Student: The target is an HD domain-containing protein from Thermaceae: MGRLRGRLRRLLRALLAQEAPDDAFALRFLEGEERELYLAMDPRDRAHGVRVARRLLKAYPEAPGYAVRAALLHDAGKAVRPYRTLERVLAGLFAPPLPPYPLRRGLLGAFQVRRHHPLYAAQRIRDPRVRALVLEHHAPKSLWGRRLHEADREE

The starting antibody Fv is: VH: QVQLVQSGAEVKKPGASVKVSCKASGYTSTYQDINWMRQAPGQGLEWMGWINPYTGGATYADKFQGRVTFTLDTSISTAYMELSRLRSDDTAVYYCARMDSSSSAALGYWGQGTLVTVSS VL: DVVMTQSPLSLPVTLGQPASISCRSSQSLVDVAGDNLLHWYLQKPGQSPQLLIYLASKRASGVPDRFSGSGSGTDFTLKISRVEAEDVGVYYCMQDLQEPLTFGQGTKLEIK

Backbone model:
Amino acid sequence: MGRLRGRLRRLLRALLAQEAPDDAFALRFLEGEERELYLAMDPRDRAHGVRVARRLLKAYPEAPGYAVRAALLHDAGKAVRPYRTLERVLAGLFAPPLPPYPLRRGLLGAFQVRRHHPLYAAQRIRDPRVRALVLEHHAPKSLWGRRLHEADREE
Amino acid sequence: QVQLVQSGAEVKKPGASVKVSCKASGYTSTYQDINWMRQAPGQGLEWMGWINPYTGGATYADKFQGRVTFTLDTSISTAYMELSRLRSDDTAVYYCARMDSSSSAALGYWGQGTLVTVSS
Amino acid sequence: DVVMTQSPLSLPVTLGQPASISCRSSQSLVDVAGDNLLHWYLQKPGQSPQLLIYLASKRASGVPDRFSGSGSGTDFTLKISRVEAEDVGVYYCMQDLQEPLTFGQGTKLEIK
């Protein structure tokens, strides 16, 4: 009881210890429809985007605005189908090779989003340099793509 | 609507420095990079670099590395370009520019230009 | 650096006639998302450059439909279907796929 309750308490603290996203910071970088796309993400994904953007700027103060916006938006494709907590756990455990379309409902949709959310986000982004960085951020080819990937991985 | 207003024309001697200002106005959501270009008389456009308006960090084109410095005064929404050790071939119109957010195009907003004349 | 080469450098045109300007890049301008990061600017006499065409083919706000852009990869074309007096100036292509940003040499369009 004591050891199991202690482990459960630590797990609950980790699940509940989400920082509130600094949306004011993010919205000062984002333009037009990018703001709507960012605000459609759940608070955990917005907070993650802000942390990645801040890490990028700390490491590379010369980072162009489009790289910062890409950091803020790189997980925006997850808003296509918001995860439930159990679905996040299952999608983290499994990686089935589902195609990106047609979009499925339920657990199959959660698997699609985990695998393909960079594609879903890129389709919603109008700025081509932001779109390219978001699309490539898991397998970067450009200078700012590699730097974004580095900042994202350190999460 | 974003408007970029630059400082007035300057005449300088070789070896001096010049500092051109670029004031952004007419809009508030403004952490977009300020780009600097120049255009020698009768010549094409040349990119000099950009500055990140949040951090003040800058990227300089290799040709200008070591002679150009970009700075900010965020309290008055103004960016500055300073070019040192001026030569006669630095005579040009200097432009600031930034992205047009509505079209997501590259440099959609340009300042009016600042003529810098370097003569002996 | 990506070298941008325009032709012709001087383009005298009769009013009402079509005009065509070529821009060639030393490297492909296609990004990972399939967009061509090639833009066209017009600098009218005594003015700052103004954006005409972005992403190779999209007209900027307020640009007349007699202006069109085409091309992909390394070869791009700006066309004016019927030249008007207000079209006089220098046309530049520019790429922003890679740093440094680079411009073509310019094409001076004149009414003959």

Tutor: Every structure and binding effect here, however plausible, is a prediction and has not been measured.

Student: Numbering each chain sequentially, with H: and L: for the antibody's heavy and light chains and no prefix for the target, what does proline in place of H:Ala105 do?

Tutor: The alanine, in CDR-H3, has no steady contact with the target. The substitution is predicted to be neutral, so the starting design remains the baseline. Proline rests against Asp127 and Pro128, while contact with Glu31 passes from H:Ser101 to H:Ser102. The loop seems to rearrange without net benefit.

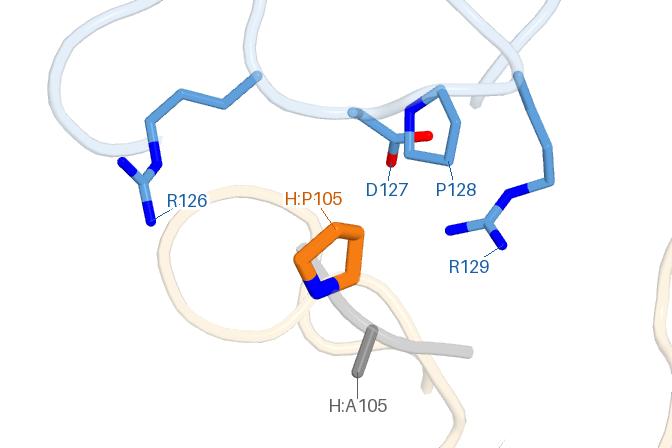
Proline in place of H:Ala105 near Arg126, Asp127, Pro128 and Arg129, with the old side chain gray, the new one orange and target residues blue. Dashes in these pictures mark polar contacts in a single prediction; the text counts only contacts that most of the models share.

Student: What about aspartate in place of H:Ser102, in the same loop?

Tutor: That serine hydrogen-bonds to Arg126 through its backbone. Computed binding is about the same, and the serine stays. Aspartate only grazes Arg126 and forms no salt bridge, so the added charge apparently finds no useful partner.

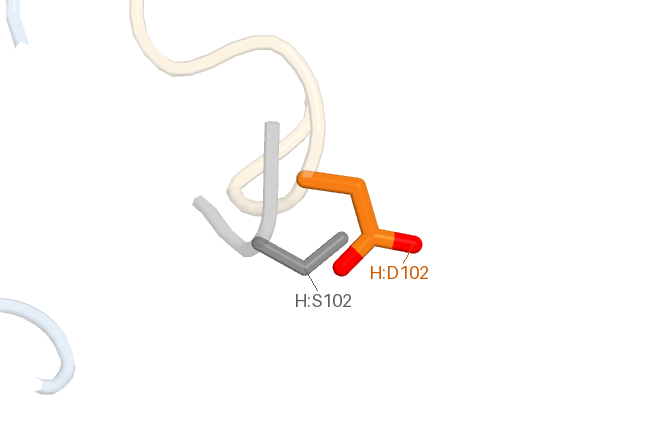
Aspartate in place of H:Ser102, with no target residue near enough to be drawn.

Student: And tryptophan in place of H:Tyr31, with valine in place of H:Thr55?

Tutor: The tyrosine, in CDR-H1, lies against Arg28 and Phe29 and hydrogen-bonds to Arg28, including backbone to backbone. The threonine, in CDR-H2, touches Leu57 and Pro61 and bonds to the Pro61 backbone. The pair brings a large predicted loss and is dropped. No reliable bound arrangement emerges, so the new contacts are unknown. Both substitutions remove a hydroxyl and tryptophan adds bulk, so either could be responsible.

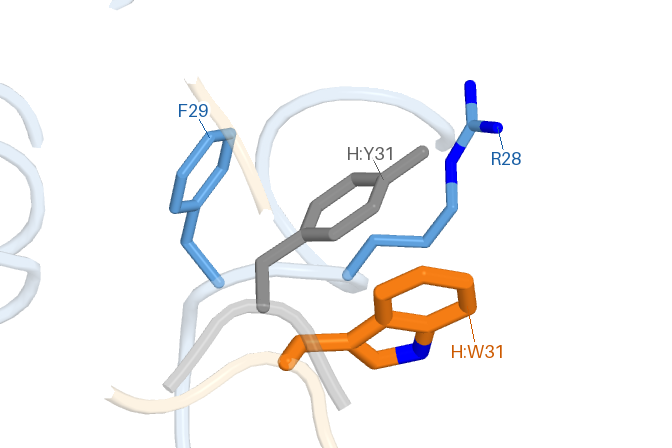
Tryptophan in place of H:Tyr31, overlaid on the baseline pose beside Arg28 and Phe29.

Student: How does lysine in place of H:Ser104 fare?

Tutor: This CDR-H3 serine sits against Arg126. Predicted affinity falls, and the baseline stands. Lysine still touches Arg126 but brings a positive charge close to it, making repulsion the likely cause. The salt bridge from H:Arg98 to Glu31 and the contact of L:Leu37 with Arg129 also disappear.

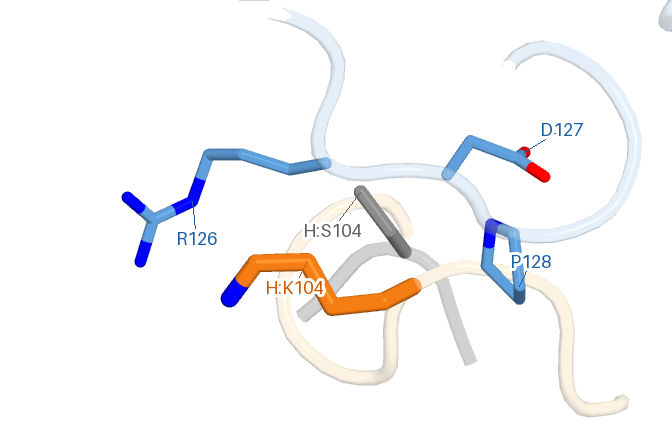
Lysine in place of H:Ser104, with Arg126, Asp127 and Pro128.

Student: What happens with phenylalanine in place of H:Gln32 and serine in place of H:Thr55?

Tutor: The glutamine, in CDR-H1, touches and hydrogen-bonds to Glu31, and the threonine meets Leu57 and Pro61. Computed binding goes up, and this variant becomes the baseline. Phenylalanine lies against Phe29 and Glu31. Serine gives up Leu57 but keeps the contact and backbone bond with Pro61, and the H:Ser104 backbone gains a bond to Arg129. Aromatic packing alongside a preserved hydroxyl may explain the gain, though neither substitution is tested alone.

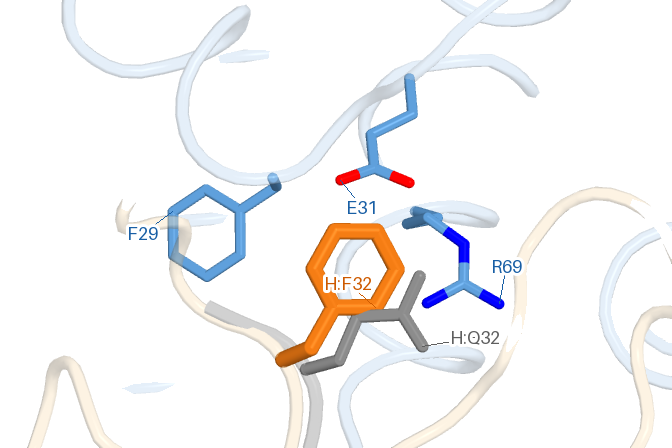
Phenylalanine in place of H:Gln32, with Phe29, Glu31 and Arg69.

Student: Suppose there is serine in place of H:Asp33 and glutamate in place of H:Tyr54?

Tutor: The CDR-H1 aspartate touches Pro64 and bonds to the Gly65 backbone. The CDR-H2 tyrosine nestles against Phe25, Phe29 and Leu57, and here also hydrogen-bonds to Arg54. The variant is predicted to be strongly deleterious and is set aside. It has no trustworthy placement on the target. A charge probably suits that hydrophobic patch poorly, and serine may be too short to reach Gly65.

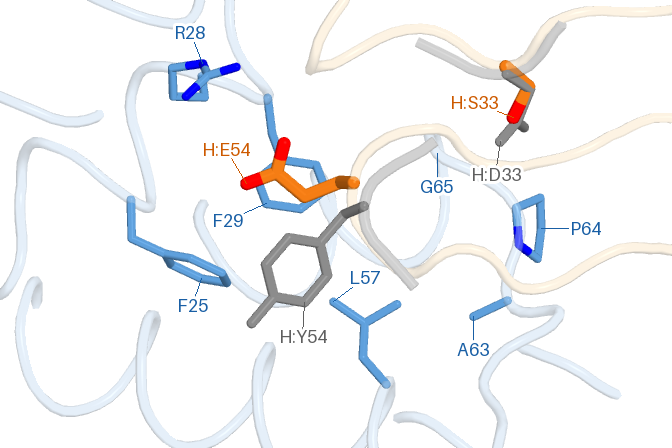
Glutamate in place of H:Tyr54 and serine in place of H:Asp33, overlaid on the baseline pose near Phe25, Phe29, Leu57, Pro64 and Gly65.

Student: What of lysine in place of H:Tyr31 and leucine in place of H:Phe32?

Tutor: The tyrosine holds Arg28 and Phe29, while the phenylalanine meets Phe29 and Glu31. Predicted affinity falls steeply, so both rings stay. The bound position becomes uncertain. Losing neighboring aromatics plausibly uncovers Phe29, and lysine could repel Arg28, but these effects cannot be separated.

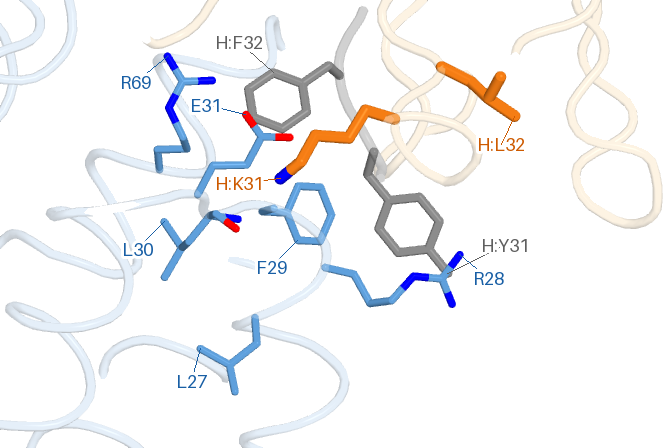
Lysine in place of H:Tyr31 and leucine in place of H:Phe32, overlaid on the baseline pose near Arg28, Phe29, Glu31 and Arg69.

Student: And threonine in place of H:Ser101, with arginine in place of L:Asp35?

Tutor: The CDR-H3 serine touches and hydrogen-bonds to Glu31. The aspartate, in CDR-L1, rests on Pro128 and forms a salt bridge with Arg131. The result is a large predicted loss, and neither substitution is kept. With no dependable complex to inspect, the charge reversal facing Arg131 is a natural suspect, although threonine's extra methyl could also interfere.

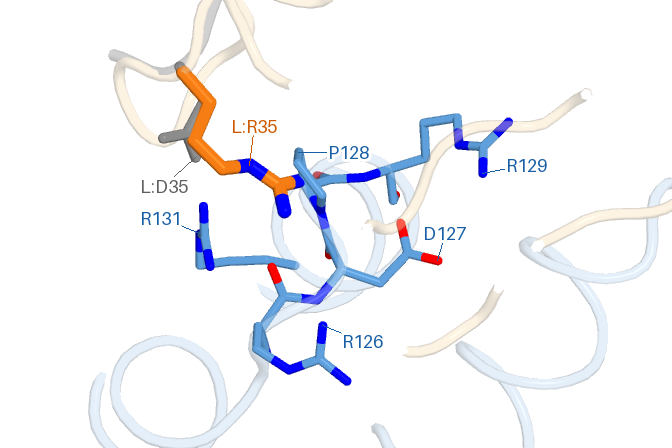
Arginine in place of L:Asp35, overlaid on the baseline pose near Arg126, Pro128, Arg129 and Arg131.

Student: How about threonine in place of H:Ser55 and phenylalanine in place of L:Leu37?

Tutor: The serine bonds to the Pro61 backbone, and the CDR-L1 leucine fits against Pro128 and Arg129. Computed binding goes down sharply, leaving the baseline as it is. The variant settles into no clear pose. Since the starting design accommodates threonine, crowding by the larger phenylalanine seems likelier, but the pair does not establish that.

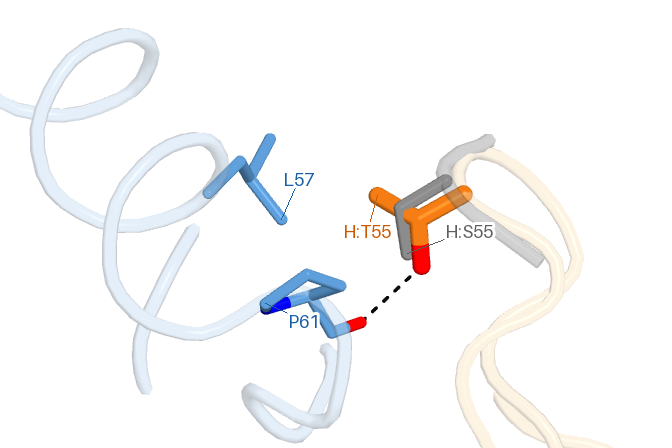
Threonine in place of H:Ser55, with Leu57 and Pro61.

Student: What does proline in place of H:Ala105 do on the present baseline?

Tutor: Here the alanine just brushes Arg129. The substitution is predicted to be beneficial and joins the baseline. Proline again meets Asp127 and Pro128. H:Thr30 gains contact with Phe29, H:Phe32 shifts from Phe29 to Arg69, and the H:Ser102 backbone bonds to Glu31. Meanwhile H:Arg98 loses its salt bridge to Glu31, and H:Met99 leaves Arg69. Proline may favor a loop shape that pays off alongside H:Phe32 and H:Ser55. A substitution that is neutral in one setting can matter in another.

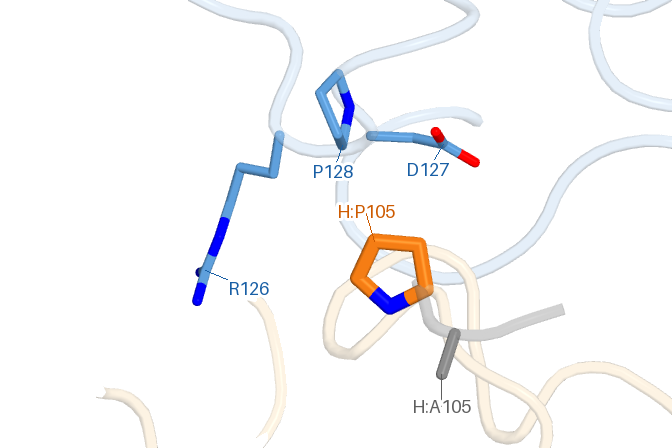
Proline in place of H:Ala105, with Arg126, Asp127 and Pro128.

Student: What follows from aspartate in place of H:Tyr54 and glycine in place of H:Ala58?

Tutor: The tyrosine covers Phe25, Phe29 and Leu57, whereas the alanine, also in CDR-H2, hardly reaches Glu62. Predicted affinity falls a long way, and the pair is discarded. Aspartate keeps Phe29 and forms a salt bridge with Arg28, H:Arg98 regains Glu31, and glycine stays marginal. However, H:Ser29 and H:Tyr31 lose their backbone bonds to Arg28, and H:Thr30 leaves Phe29. The salt bridges apparently cannot make up for lost hydrophobic cover and a loosened CDR-H1, and glycine's flexibility may contribute.

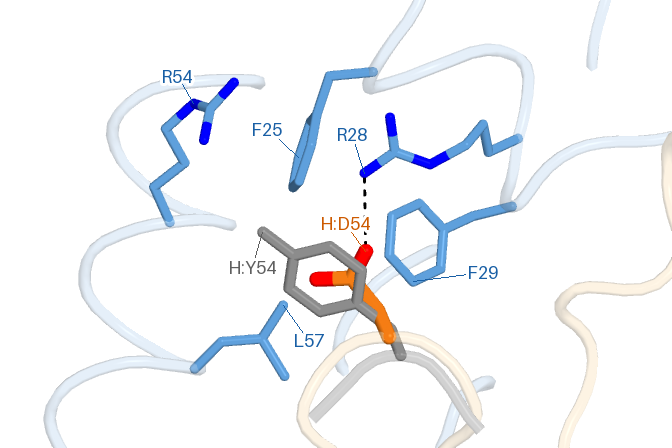
Aspartate in place of H:Tyr54, with Phe25, Arg28, Phe29, Arg54 and Leu57.

Student: And glutamine in place of H:Phe32, with methionine in place of H:Asn52?

Tutor: The phenylalanine now touches Glu31 and Arg69, and the CDR-H2 asparagine bonds to the Ala63 backbone. This is predicted to be strongly deleterious, so the baseline holds. Glutamine recovers its bond to Glu31, while methionine leans on Phe29 and Gly65 without bonding to Ala63. H:Ser102 loses its backbone bond to Glu31 and its contact with Glu34, and H:Asp100 comes near the like-charged Glu31. Lost hydrogen bonds and repulsion may both count, as may undoing part of an earlier gain.

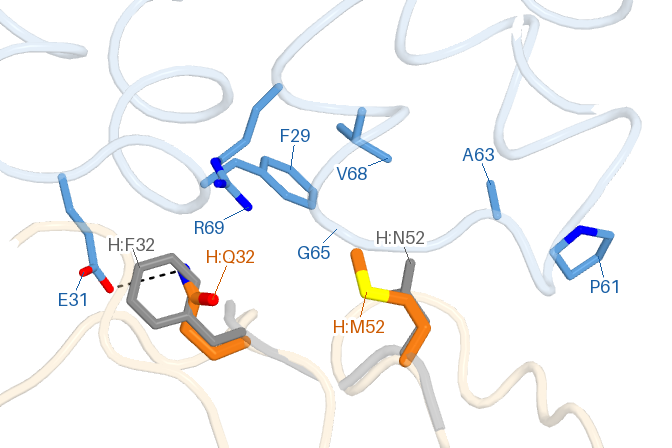
Methionine in place of H:Asn52 and glutamine in place of H:Phe32, with Phe29, Glu31, Ala63, Gly65 and Arg69.

Student: What about methionine in place of H:Asp33 and histidine in place of H:Gly57?

Tutor: The aspartate meets Pro64 and the Gly65 backbone, and the CDR-H2 glycine skims Pro61 and Glu62. There is a large predicted loss, and both original residues remain. No convincing complex forms. Methionine cannot reproduce aspartate's hydrogen bonding, and histidine may not fit where glycine does.

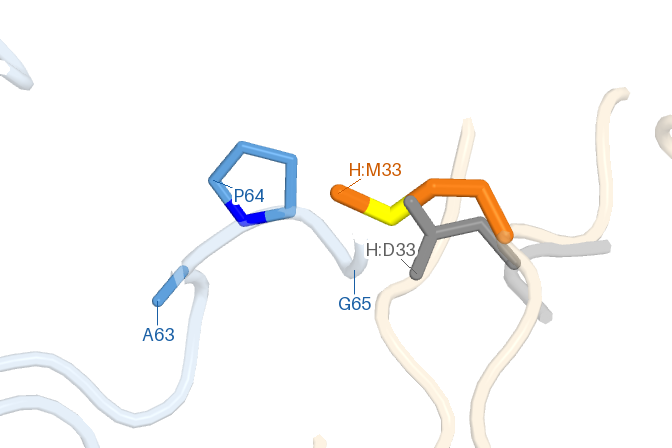
Methionine in place of H:Asp33, overlaid on the baseline pose beside Ala63, Pro64 and Gly65.

Student: And phenylalanine in place of H:Asn52, by itself?

Tutor: The asparagine supplies the bond to the Ala63 backbone. Computed binding goes far down, so asparagine stays. The variant's contacts cannot be assigned reliably, but the cost belongs to this position. Like methionine, phenylalanine is larger and nonpolar, which suggests that the site needs a compact hydrogen-bonding side chain.

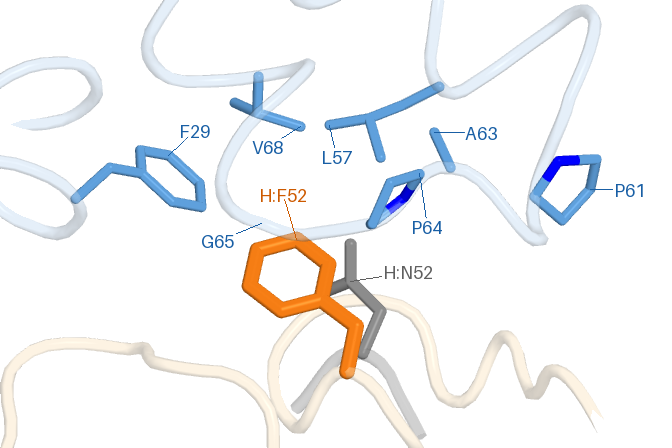
Phenylalanine in place of H:Asn52, with Phe29, Leu57, Ala63, Pro64 and Gly65.

Student: How does aspartate in place of H:Ser29 turn out?

Tutor: This CDR-H1 serine touches Arg28 and bonds to it through its own backbone. The substitution is predicted to be neutral and is not carried forward. Aspartate preserves both interactions and adds a salt bridge to Arg35. Perhaps that bridge only repays the cost of shedding water from the charges.

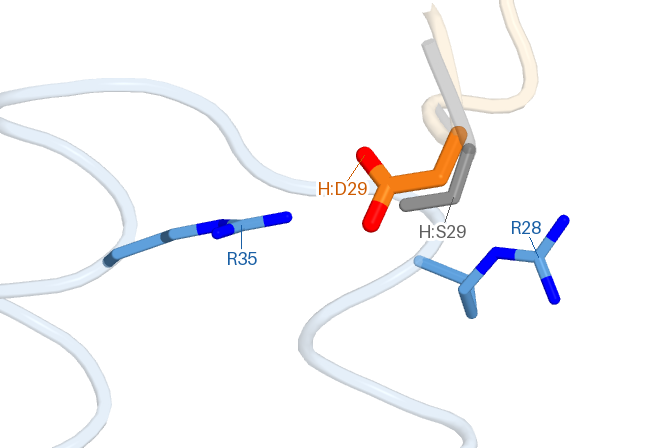
Aspartate in place of H:Ser29, with Arg28 and Arg35.

Student: What comes of valine in place of H:Tyr54 and arginine in place of H:Gly57?

Tutor: The tyrosine spans Phe25, Phe29 and Leu57, and the glycine lies at the edge of Pro61 and Glu62. Predicted affinity falls heavily, and the baseline is unchanged. The way this variant docks is unresolved. Valine is hydrophobic but may be too small for the patch, while arginine could crowd the glycine's position.

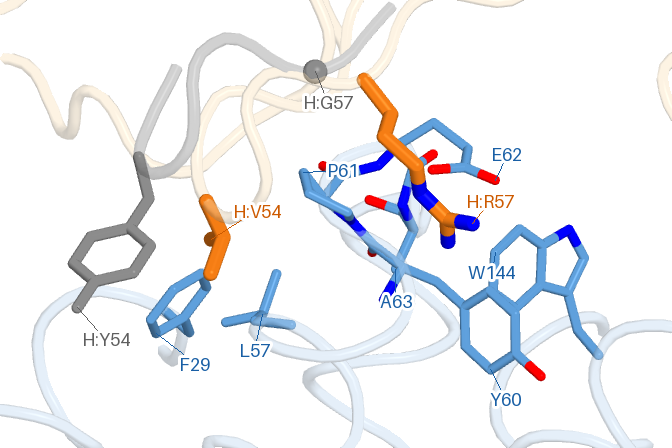
Valine in place of H:Tyr54 and arginine in place of H:Gly57, overlaid on the baseline pose near Phe29, Leu57, Pro61 and Glu62.

Student: And asparagine in place of L:Asp31, with leucine in place of L:Ala60?

Tutor: The CDR-L1 aspartate lightly touches Pro128 and Ala132, and the CDR-L2 alanine has no lasting target contact. Predicted affinity rises, and both substitutions enter the baseline. Asparagine hydrogen-bonds to the Pro128 backbone, leucine makes no steady contact, and H:Phe32 loses Arg69. An amide can donate a bond to a backbone carbonyl where a carboxylate cannot, which may explain the gain. The contacts show no role for leucine, but one cannot be excluded.

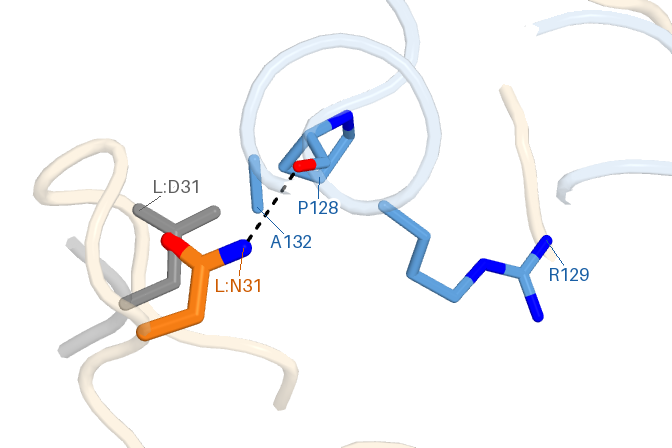
Asparagine in place of L:Asp31, with Pro128, Arg129 and Ala132.

Student: Which design is best overall?

Tutor: This baseline, with a large predicted gain over the start. It carries H:Phe32, H:Ser55, H:Pro105, L:Asn31 and L:Leu60: VH: QVQLVQSGAEVKKPGASVKVSCKASGYTSTYFDINWMRQAPGQGLEWMGWINPYSGGATYADKFQGRVTFTLDTSISTAYMELSRLRSDDTAVYYCARMDSSSSPALGYWGQGTLVTVSS VL: DVVMTQSPLSLPVTLGQPASISCRSSQSLVNVAGDNLLHWYLQKPGQSPQLLIYLASKRLSGVPDRFSGSGSGTDFTLKISRVEAEDVGVYYCMQDLQEPLTFGQGTKLEIK

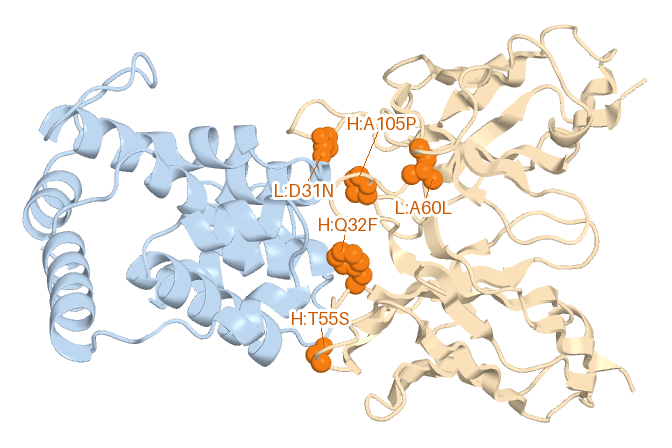
The whole final complex, with the target pale blue, the binder pale orange and side chains that differ from the start as orange spheres.

Student: So what does this target want from a binder?

Tutor: The predictions favor aromatic side chains around Phe29: H:Tyr31 against Arg28 and Phe29, H:Tyr54 across Phe25, Phe29 and Leu57, and H:Phe32 beside Glu31. They also favor compact polar residues that bond to the target's backbone, with H:Ser55 at Pro61, H:Asn52 at Ala63, H:Asp33 at Gly65 and L:Asn31 at Pro128. Along the stretch from Asp127 to Arg131, they favor modest nonpolar side chains at H:Pro105 and L:Leu37, and an acid, L:Asp35, facing Arg131. The evidence is cleanest for H:Asn52 and H:Pro105, since the other positions change only in pairs.

The predictions argue against nonpolar bulk at H:52 and positive charge at H:104. Less directly, they disfavor positive charge at H:31 or L:35, acidic or small residues at H:54, and large ones at H:57. An extra salt bridge alone brings no computed benefit here, so preserving the aromatic packing and backbone hydrogen bonds comes first.